Student: The target is the tRNA-binding domain of the phenylalanine–tRNA ligase beta subunit from Ralstonia nicotianae. Its site is mostly loops, with some strand and helix, and the binder is a nanobody.

Target: APPFSQIVVGHVVEVNKHPDADRLNVCKVDAGTGELLQIVCGAPNVSVGIKVPCALVGAELPPGDDGKPFKIKIGKLRGVESYGMLCSARELKLSEEHGGLLILPEDTPVGADIR

Starting nanobody: EVQLVESGGGLVQPGGSLTLSCAASGFTSPIGFMAWYRQAPGKKRELVAGIDDDGRTDYADSVKGRFTISRDNAKNSVYLQMNSLRAEDTAVYYCAATRFVNIVTEDSAYWGQGTLVTVSS

In silico complex, binder last:
Amino acid sequence: APPFSQIVVGHVVEVNKHPDADRLNVCKVDAGTGELLQIVCGAPNVSVGIKVPCALVGAELPPGDDGKPFKIKIGKLRGVESYGMLCSARELKLSEEHGGLLILPEDTPVGADIR
Amino acid sequence: EVQLVESGGGLVQPGGSLTLSCAASGFTSPIGFMAWYRQAPGKKRELVAGIDDDGRTDYADSVKGRFTISRDNAKNSVYLQMNSLRAEDTAVYYCAATRFVNIVTEDSAYWGQGTLVTVSS
């Protein structure tokens, strides 16, 4: 079984440049929760229309170098609140693939558990 | 065991320059983002500069044009070239590194012990 929980298909519907950070974007993501989630993202390949793994607040990502799962909390990145994390395959430990976000097939159901 | 070791801090006069270095060891995952933070007495720790594994950089407005971050992926090292130093740059400078390409919070990073930079005439 994949070593993570509460990660669902997110559909990126809006991307705006972060007001205070050159490498960050402020995104609005439809994750099937009933309202769009504001998520701050630093990945180079984020764009409107993609479907990506979206870790909801409370999600646990695979253990890192300390052996402990990483739990997603409400964050504030350079003054902008973030209600989740958009993930790469490497961050989910699904592959060693470098680069940005894991792009899911466009027909993938929004909000479906990606496991 | 993950370790981050900073070096290069010291006392410098206003207008001077310093280079900070940080070597990371013990990571079993590729390091996605490395950064320098600083904390002056009585203030919150703040991001100074960051760099991802594709070389994309981010700077605090207060240091743009004066500081340059760079990274050597082969050595898992990050550097901060600080030019035109001012008294308000006085702080303990911390190296941070995380496996995540997207920085979520300070909780996702490993931290060094810090190196003191004092800018004083």

How are the mutations judged?

Tutor: Each outcome comes from comparing modelled interfaces, so structures and effects alike are computed rather than measured. Every round mutates the working design, the best nanobody so far. Numbering runs sequentially along each chain, not by an antibody scheme.

Student: What does Ser29→Asp do in CDR1?

Tutor: It scores above the start and is kept. Serine makes a backbone hydrogen bond to the target's Asp65. Aspartate gives that up and sits near Asp65's like charge, but forms a salt bridge with target Lys93, which probably outweighs both costs.

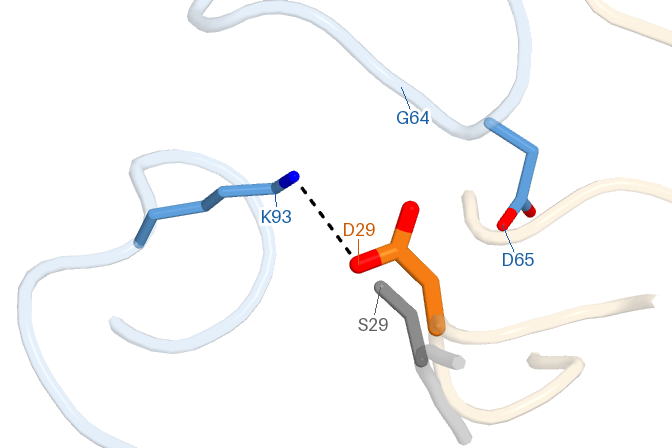
Ser29→Asp near Asp65 and Lys93, with the old side chain gray, the new one orange and target residues blue. Throughout, dashed lines are the polar contacts of just the one model drawn; a bond that most other predictions lack is treated as absent in the text.

Student: And Phe27→Val with Phe33→Tyr, both in CDR1?

Tutor: The pair scores about level with the working design and is not adopted. Either residue at 27 only grazes target Asp65, while Tyr33 preserves an aromatic ring against target Arg23.

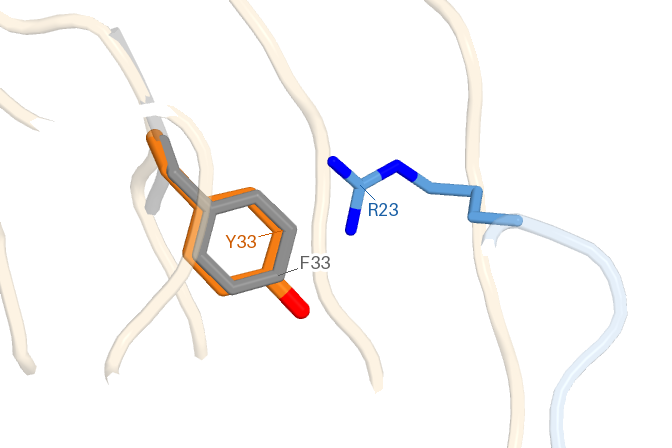
Phe33→Tyr beside target Arg23.

Student: What about Val104→Leu in CDR3?

Tutor: It is predicted to be harmless, but with no gain valine stays. Valine rests against target Leu77, whereas leucine only brushes it, so that contact seems to matter little.

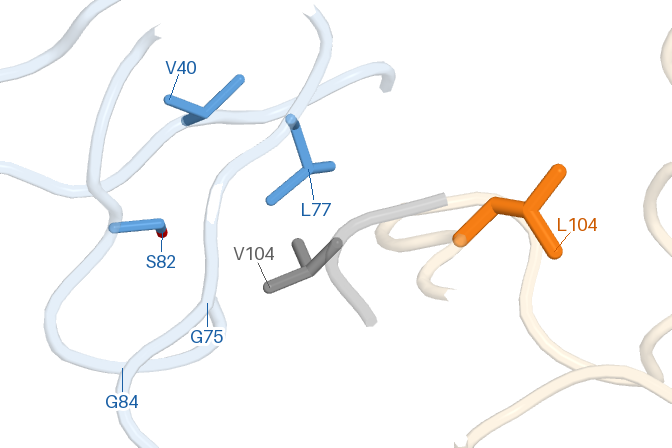
Val104→Leu near target Val40 and Leu77.

Student: Ser108→Met, in the same loop?

Tutor: That scores below the working design and is dropped. Serine lies against target Phe70, while methionine finds no stable partner. The longer chain may not fit there.

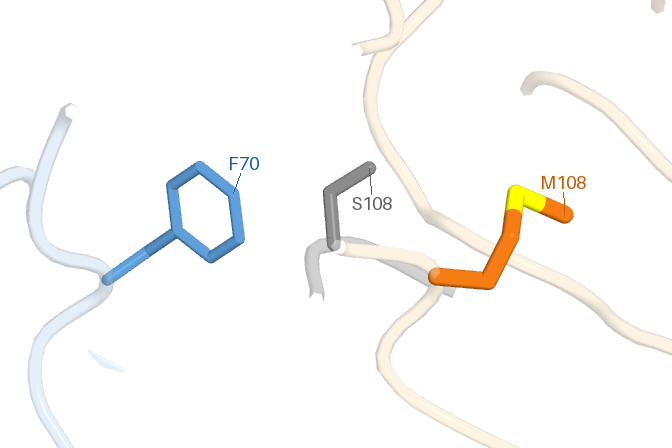
Ser108→Met beside target Phe70.

Student: How does Val101→Thr in CDR3 fare?

Tutor: It scores about the same, so valine remains. The backbone hydrogen bond to target Arg23 survives, though the one to Glu91 goes. Threonine's similar branched shape may explain the tolerance.

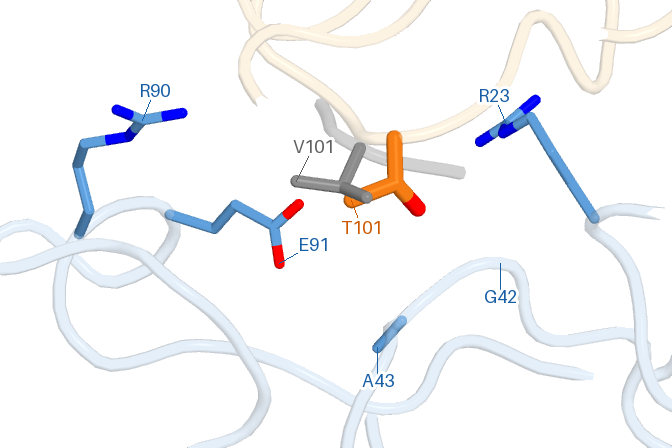
Val101→Thr near target Arg23 and Glu91.

Student: And nearby Ile103→Tyr?

Tutor: It is predicted to be helpful and joins the working design. Isoleucine hardly reaches target Leu77. Tyrosine settles against the target's Phe70, Ile72 and Met85 and hydrogen-bonds to the backbone of Lys73. A ring tipped with a hydroxyl plausibly suits this hydrophobic patch with its polar edge.

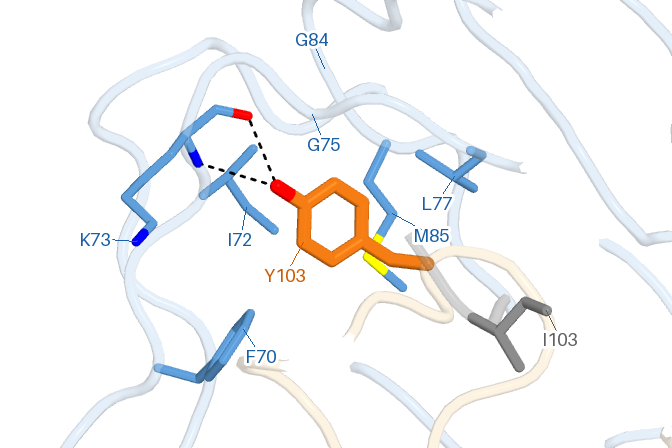
Ile103→Tyr among target Phe70, Ile72, Lys73 and Met85, with the old binder laid onto the new pose.

Student: What happens with Asp54→Thr in CDR2?

Tutor: The prediction is neutral, and aspartate stays. It only skims target His98 and Gly99, and threonine has no lasting contact. Binder Arg56 gains a hydrogen bond to the target's Gly42 backbone, without evident benefit.

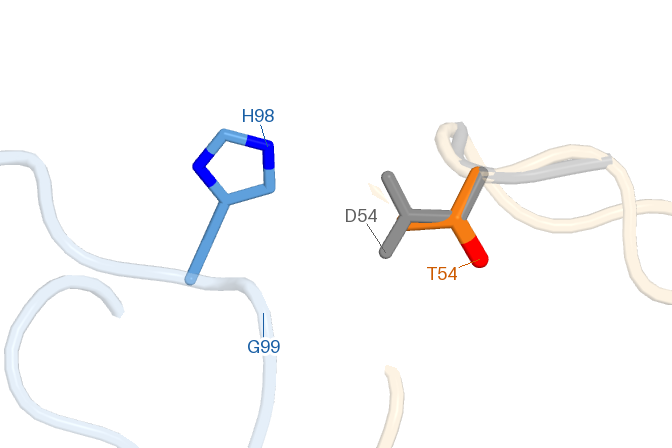
Asp54→Thr near target His98 and Gly99.

Student: Back in CDR1, what about Phe33→Gln?

Tutor: It is predicted to be harmful and is discarded. Packing against target Arg23 mostly disappears, and binder Asp58 loses contact with target Ala21 and Asp22, although binder Asp52 gains a salt bridge to Arg23. Since tyrosine is tolerated in the earlier pair, a flat ring seems the better partner for this arginine.

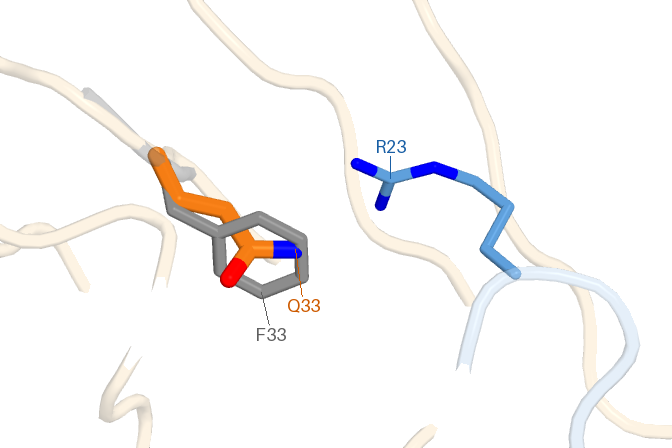
Phe33→Gln beside target Arg23.

Student: And Asn102→Arg in CDR3?

Tutor: It scores far below the working design, so asparagine stays. Asparagine hydrogen-bonds to the target's Gly42 and Ala43 backbone and to Glu91, and lies against Met85. Arginine still touches Gly42 and Ala43, but trades that network for a bond to the target's Gly99 backbone. Binder Phe33 and Asp58 also lose contacts, suggesting that arginine is too long and unsettles the wider interface.

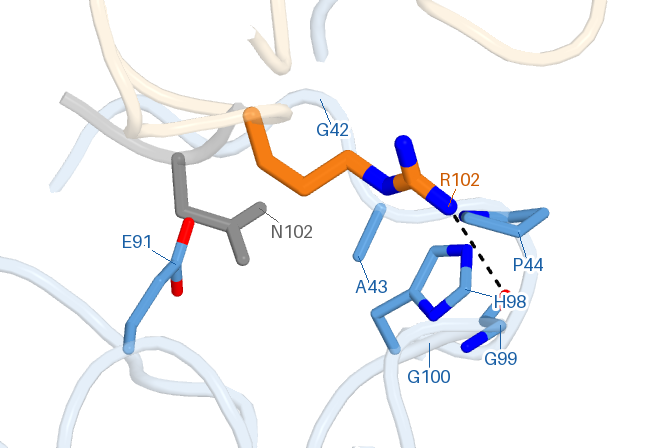
Asn102→Arg near target Gly42, Ala43, Glu91 and Gly99.

Student: What of the round combining Asp29→Ser in CDR1 with Arg56→Tyr in CDR2?

Tutor: Together they are predicted to be harmful, and neither is kept. Position 29 recovers its backbone bond to target Asp65 but loses the Lys93 salt bridge. Tyr56 leans on target Pro44, as arginine does. The lost bridge is a plausible cause, but this round cannot separate the mutations.

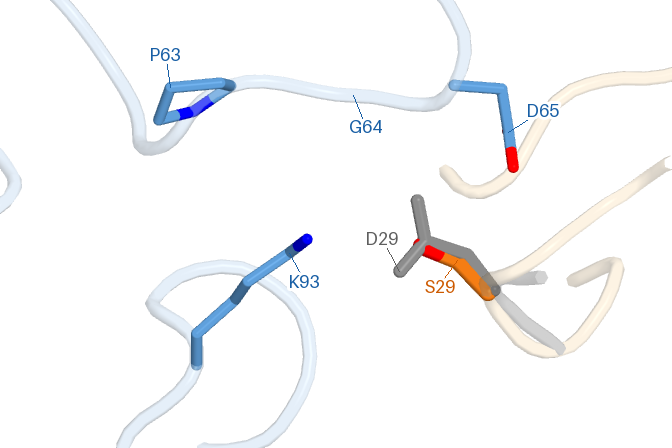
Asp29→Ser near target Asp65 and Lys93.

Student: How about Phe100→Ile in CDR3?

Tutor: It is predicted to be very harmful and is rejected. Phenylalanine nestles among the target's Leu61, Phe70, Met85 and Glu91. Isoleucine misses Leu61, and binder Asn102 loses its Gly42 bond and Met85 packing. Being hydrophobic is apparently insufficient without the ring's reach and shape.

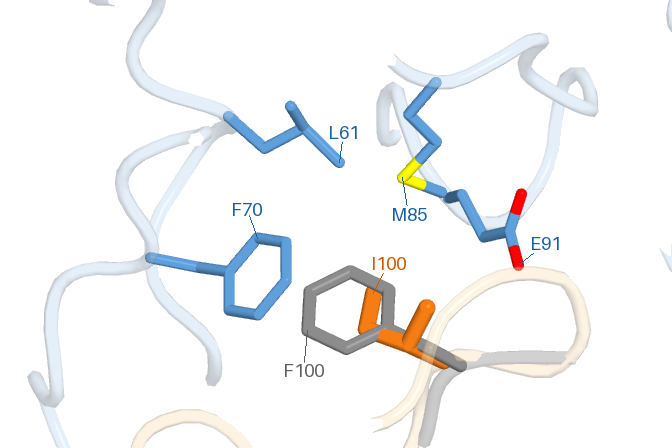
Phe100→Ile among target Leu61, Phe70, Met85 and Glu91.

Student: And Asn102→Ser?

Tutor: That comes out about even and is not carried forward. Serine keeps hydrogen bonds to target Gly42 and Glu91 and adds one to the Leu86 backbone, though binder Lys64 loses its salt bridge to target Asp22. Set beside arginine, this suggests that the position needs something small and polar.

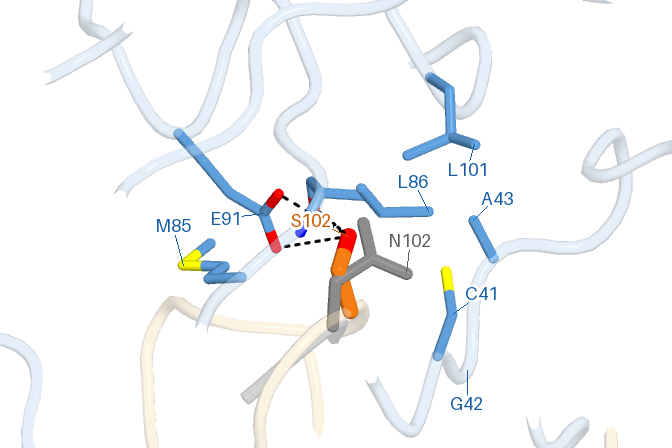
Asn102→Ser near target Gly42, Leu86 and Glu91.

Student: What does Arg56→Trp do in CDR2?

Tutor: It scores far below the working design and is dropped. Both residues contact target Pro44, but CDR3 suffers: Val101 loses its backbone bond to target Arg23, and Asn102 its Gly42 bond and Met85 packing. A new salt bridge from binder Asp52 to Arg23 does not compensate. The bulky ring may shift how the nanobody sits.

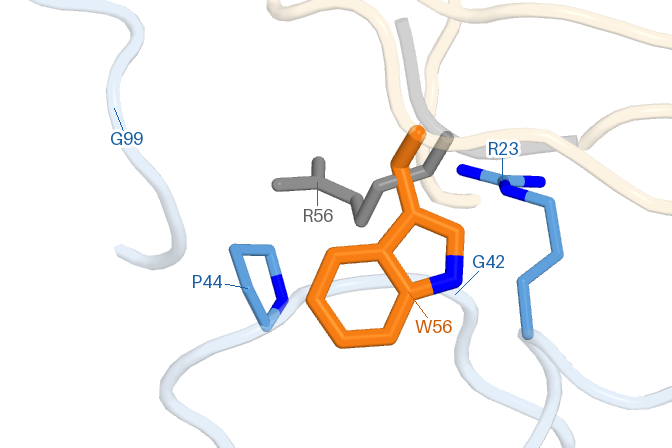
Arg56→Trp near target Arg23, Gly42 and Pro44.

Student: And Thr105→Glu in CDR3?

Tutor: It is predicted to be harmful, so threonine remains. Either residue rests on target Leu77, so the local contact does not explain it. Binder Asn102 again loses its Gly42 bond and Met85 packing, which may contribute.

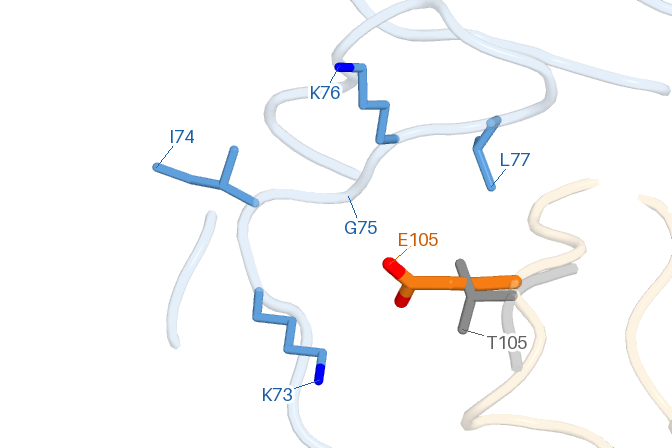
Thr105→Glu near target Lys73, Lys76 and Leu77.

Student: What about Asp54→Tyr with Arg56→Gln in CDR2?

Tutor: The pair scores above the working design, and both are kept. Where aspartate hardly makes contact, Tyr54 spreads over the target's Pro44, His98, Gly99 and Gly100, hydrogen-bonding to the backbones of His98 and Gly100. Gln56 retains the Pro44 contact and bonds to the backbone of target Gly42, which binder Val101 now touches too. Glycines leave backbone accessible, which may suit a flat, hydrogen-bonding side chain, but neither mutation can be credited alone.

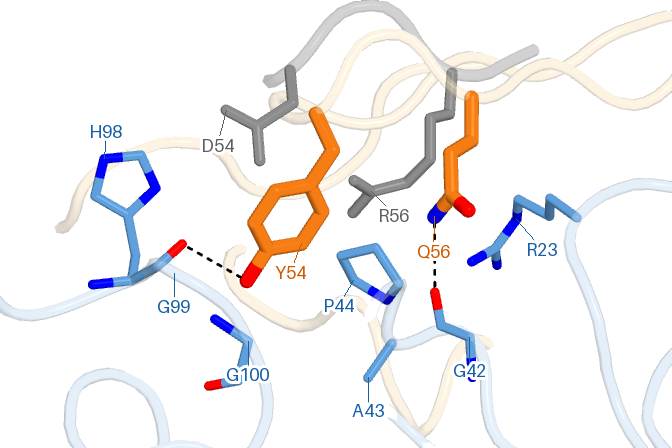
Asp54→Tyr and Arg56→Gln near target Gly42, Pro44, His98, Gly99 and Gly100.

Student: And Asp53→Tyr with Tyr59→Trp, also in CDR2?

Tutor: That combination scores below the working design and is discarded. Position 53 exchanges a salt bridge with target Arg90 for packing and a hydrogen bond with His98, while binder Tyr54 loses its His98 bond and Gly99 contact. Trp59, like the tyrosine before it, only grazes the target around Arg78. The lost bridge or competition between neighbouring tyrosines could be responsible, though neither mutation is isolated.

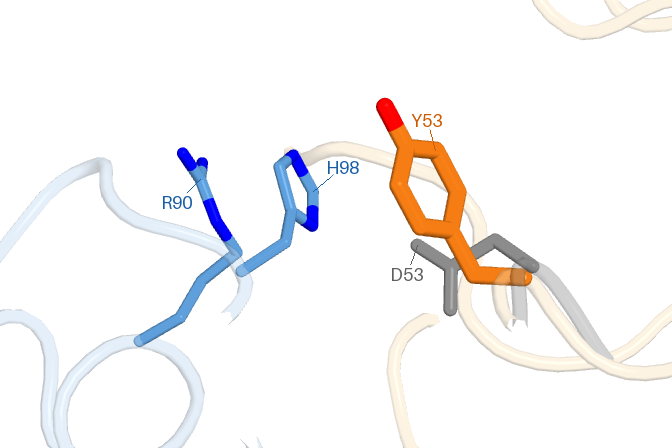
Asp53→Tyr near target Arg90 and His98.

Student: Which design is best overall?

Tutor: The one carrying Ser29→Asp, Asp54→Tyr, Arg56→Gln and Ile103→Tyr. It scores far above the start, with a confidently predicted interface, though whether it really binds is unknown.

Its sequence: EVQLVESGGGLVQPGGSLTLSCAASGFTDPIGFMAWYRQAPGKKRELVAGIDDYGQTDYADSVKGRFTISRDNAKNSVYLQMNSLRAEDTAVYYCAATRFVNYVTEDSAYWGQGTLVTVSS

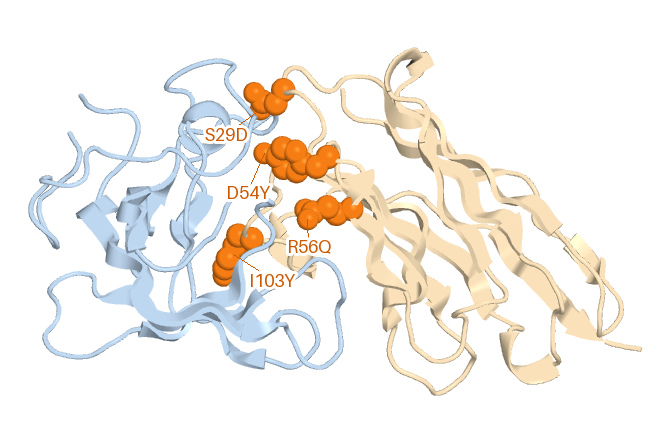
The whole final complex, with the target pale blue, the binder pale orange and side chains that differ from the start as orange spheres.

Student: So what does this target want from a binder?

Tutor: The predictions favor aromatic rings in CDR3, Phe100 and Tyr103, on the hydrophobic patch around target Phe70 and Met85. Between them, Val101 supplies backbone hydrogen bonds, and a small polar residue at 102, asparagine or serine, links target Gly42 and Glu91.

Around that core, they favor a ring at binder position 33 against target Arg23, and Tyr54 paired with Gln56 by target Pro44 and the His98 loop. Aspartates at binder positions 29 and 53 appear useful opposite target Lys93 and Arg90.

They argue against arginine at 102, tryptophan at 56 and isoleucine at 100 most strongly, and also against glutamine at 33, glutamate at 105 and methionine at 108. Added bulk seems to pay where it reaches unused surface while leaving the central hydrogen bonds intact.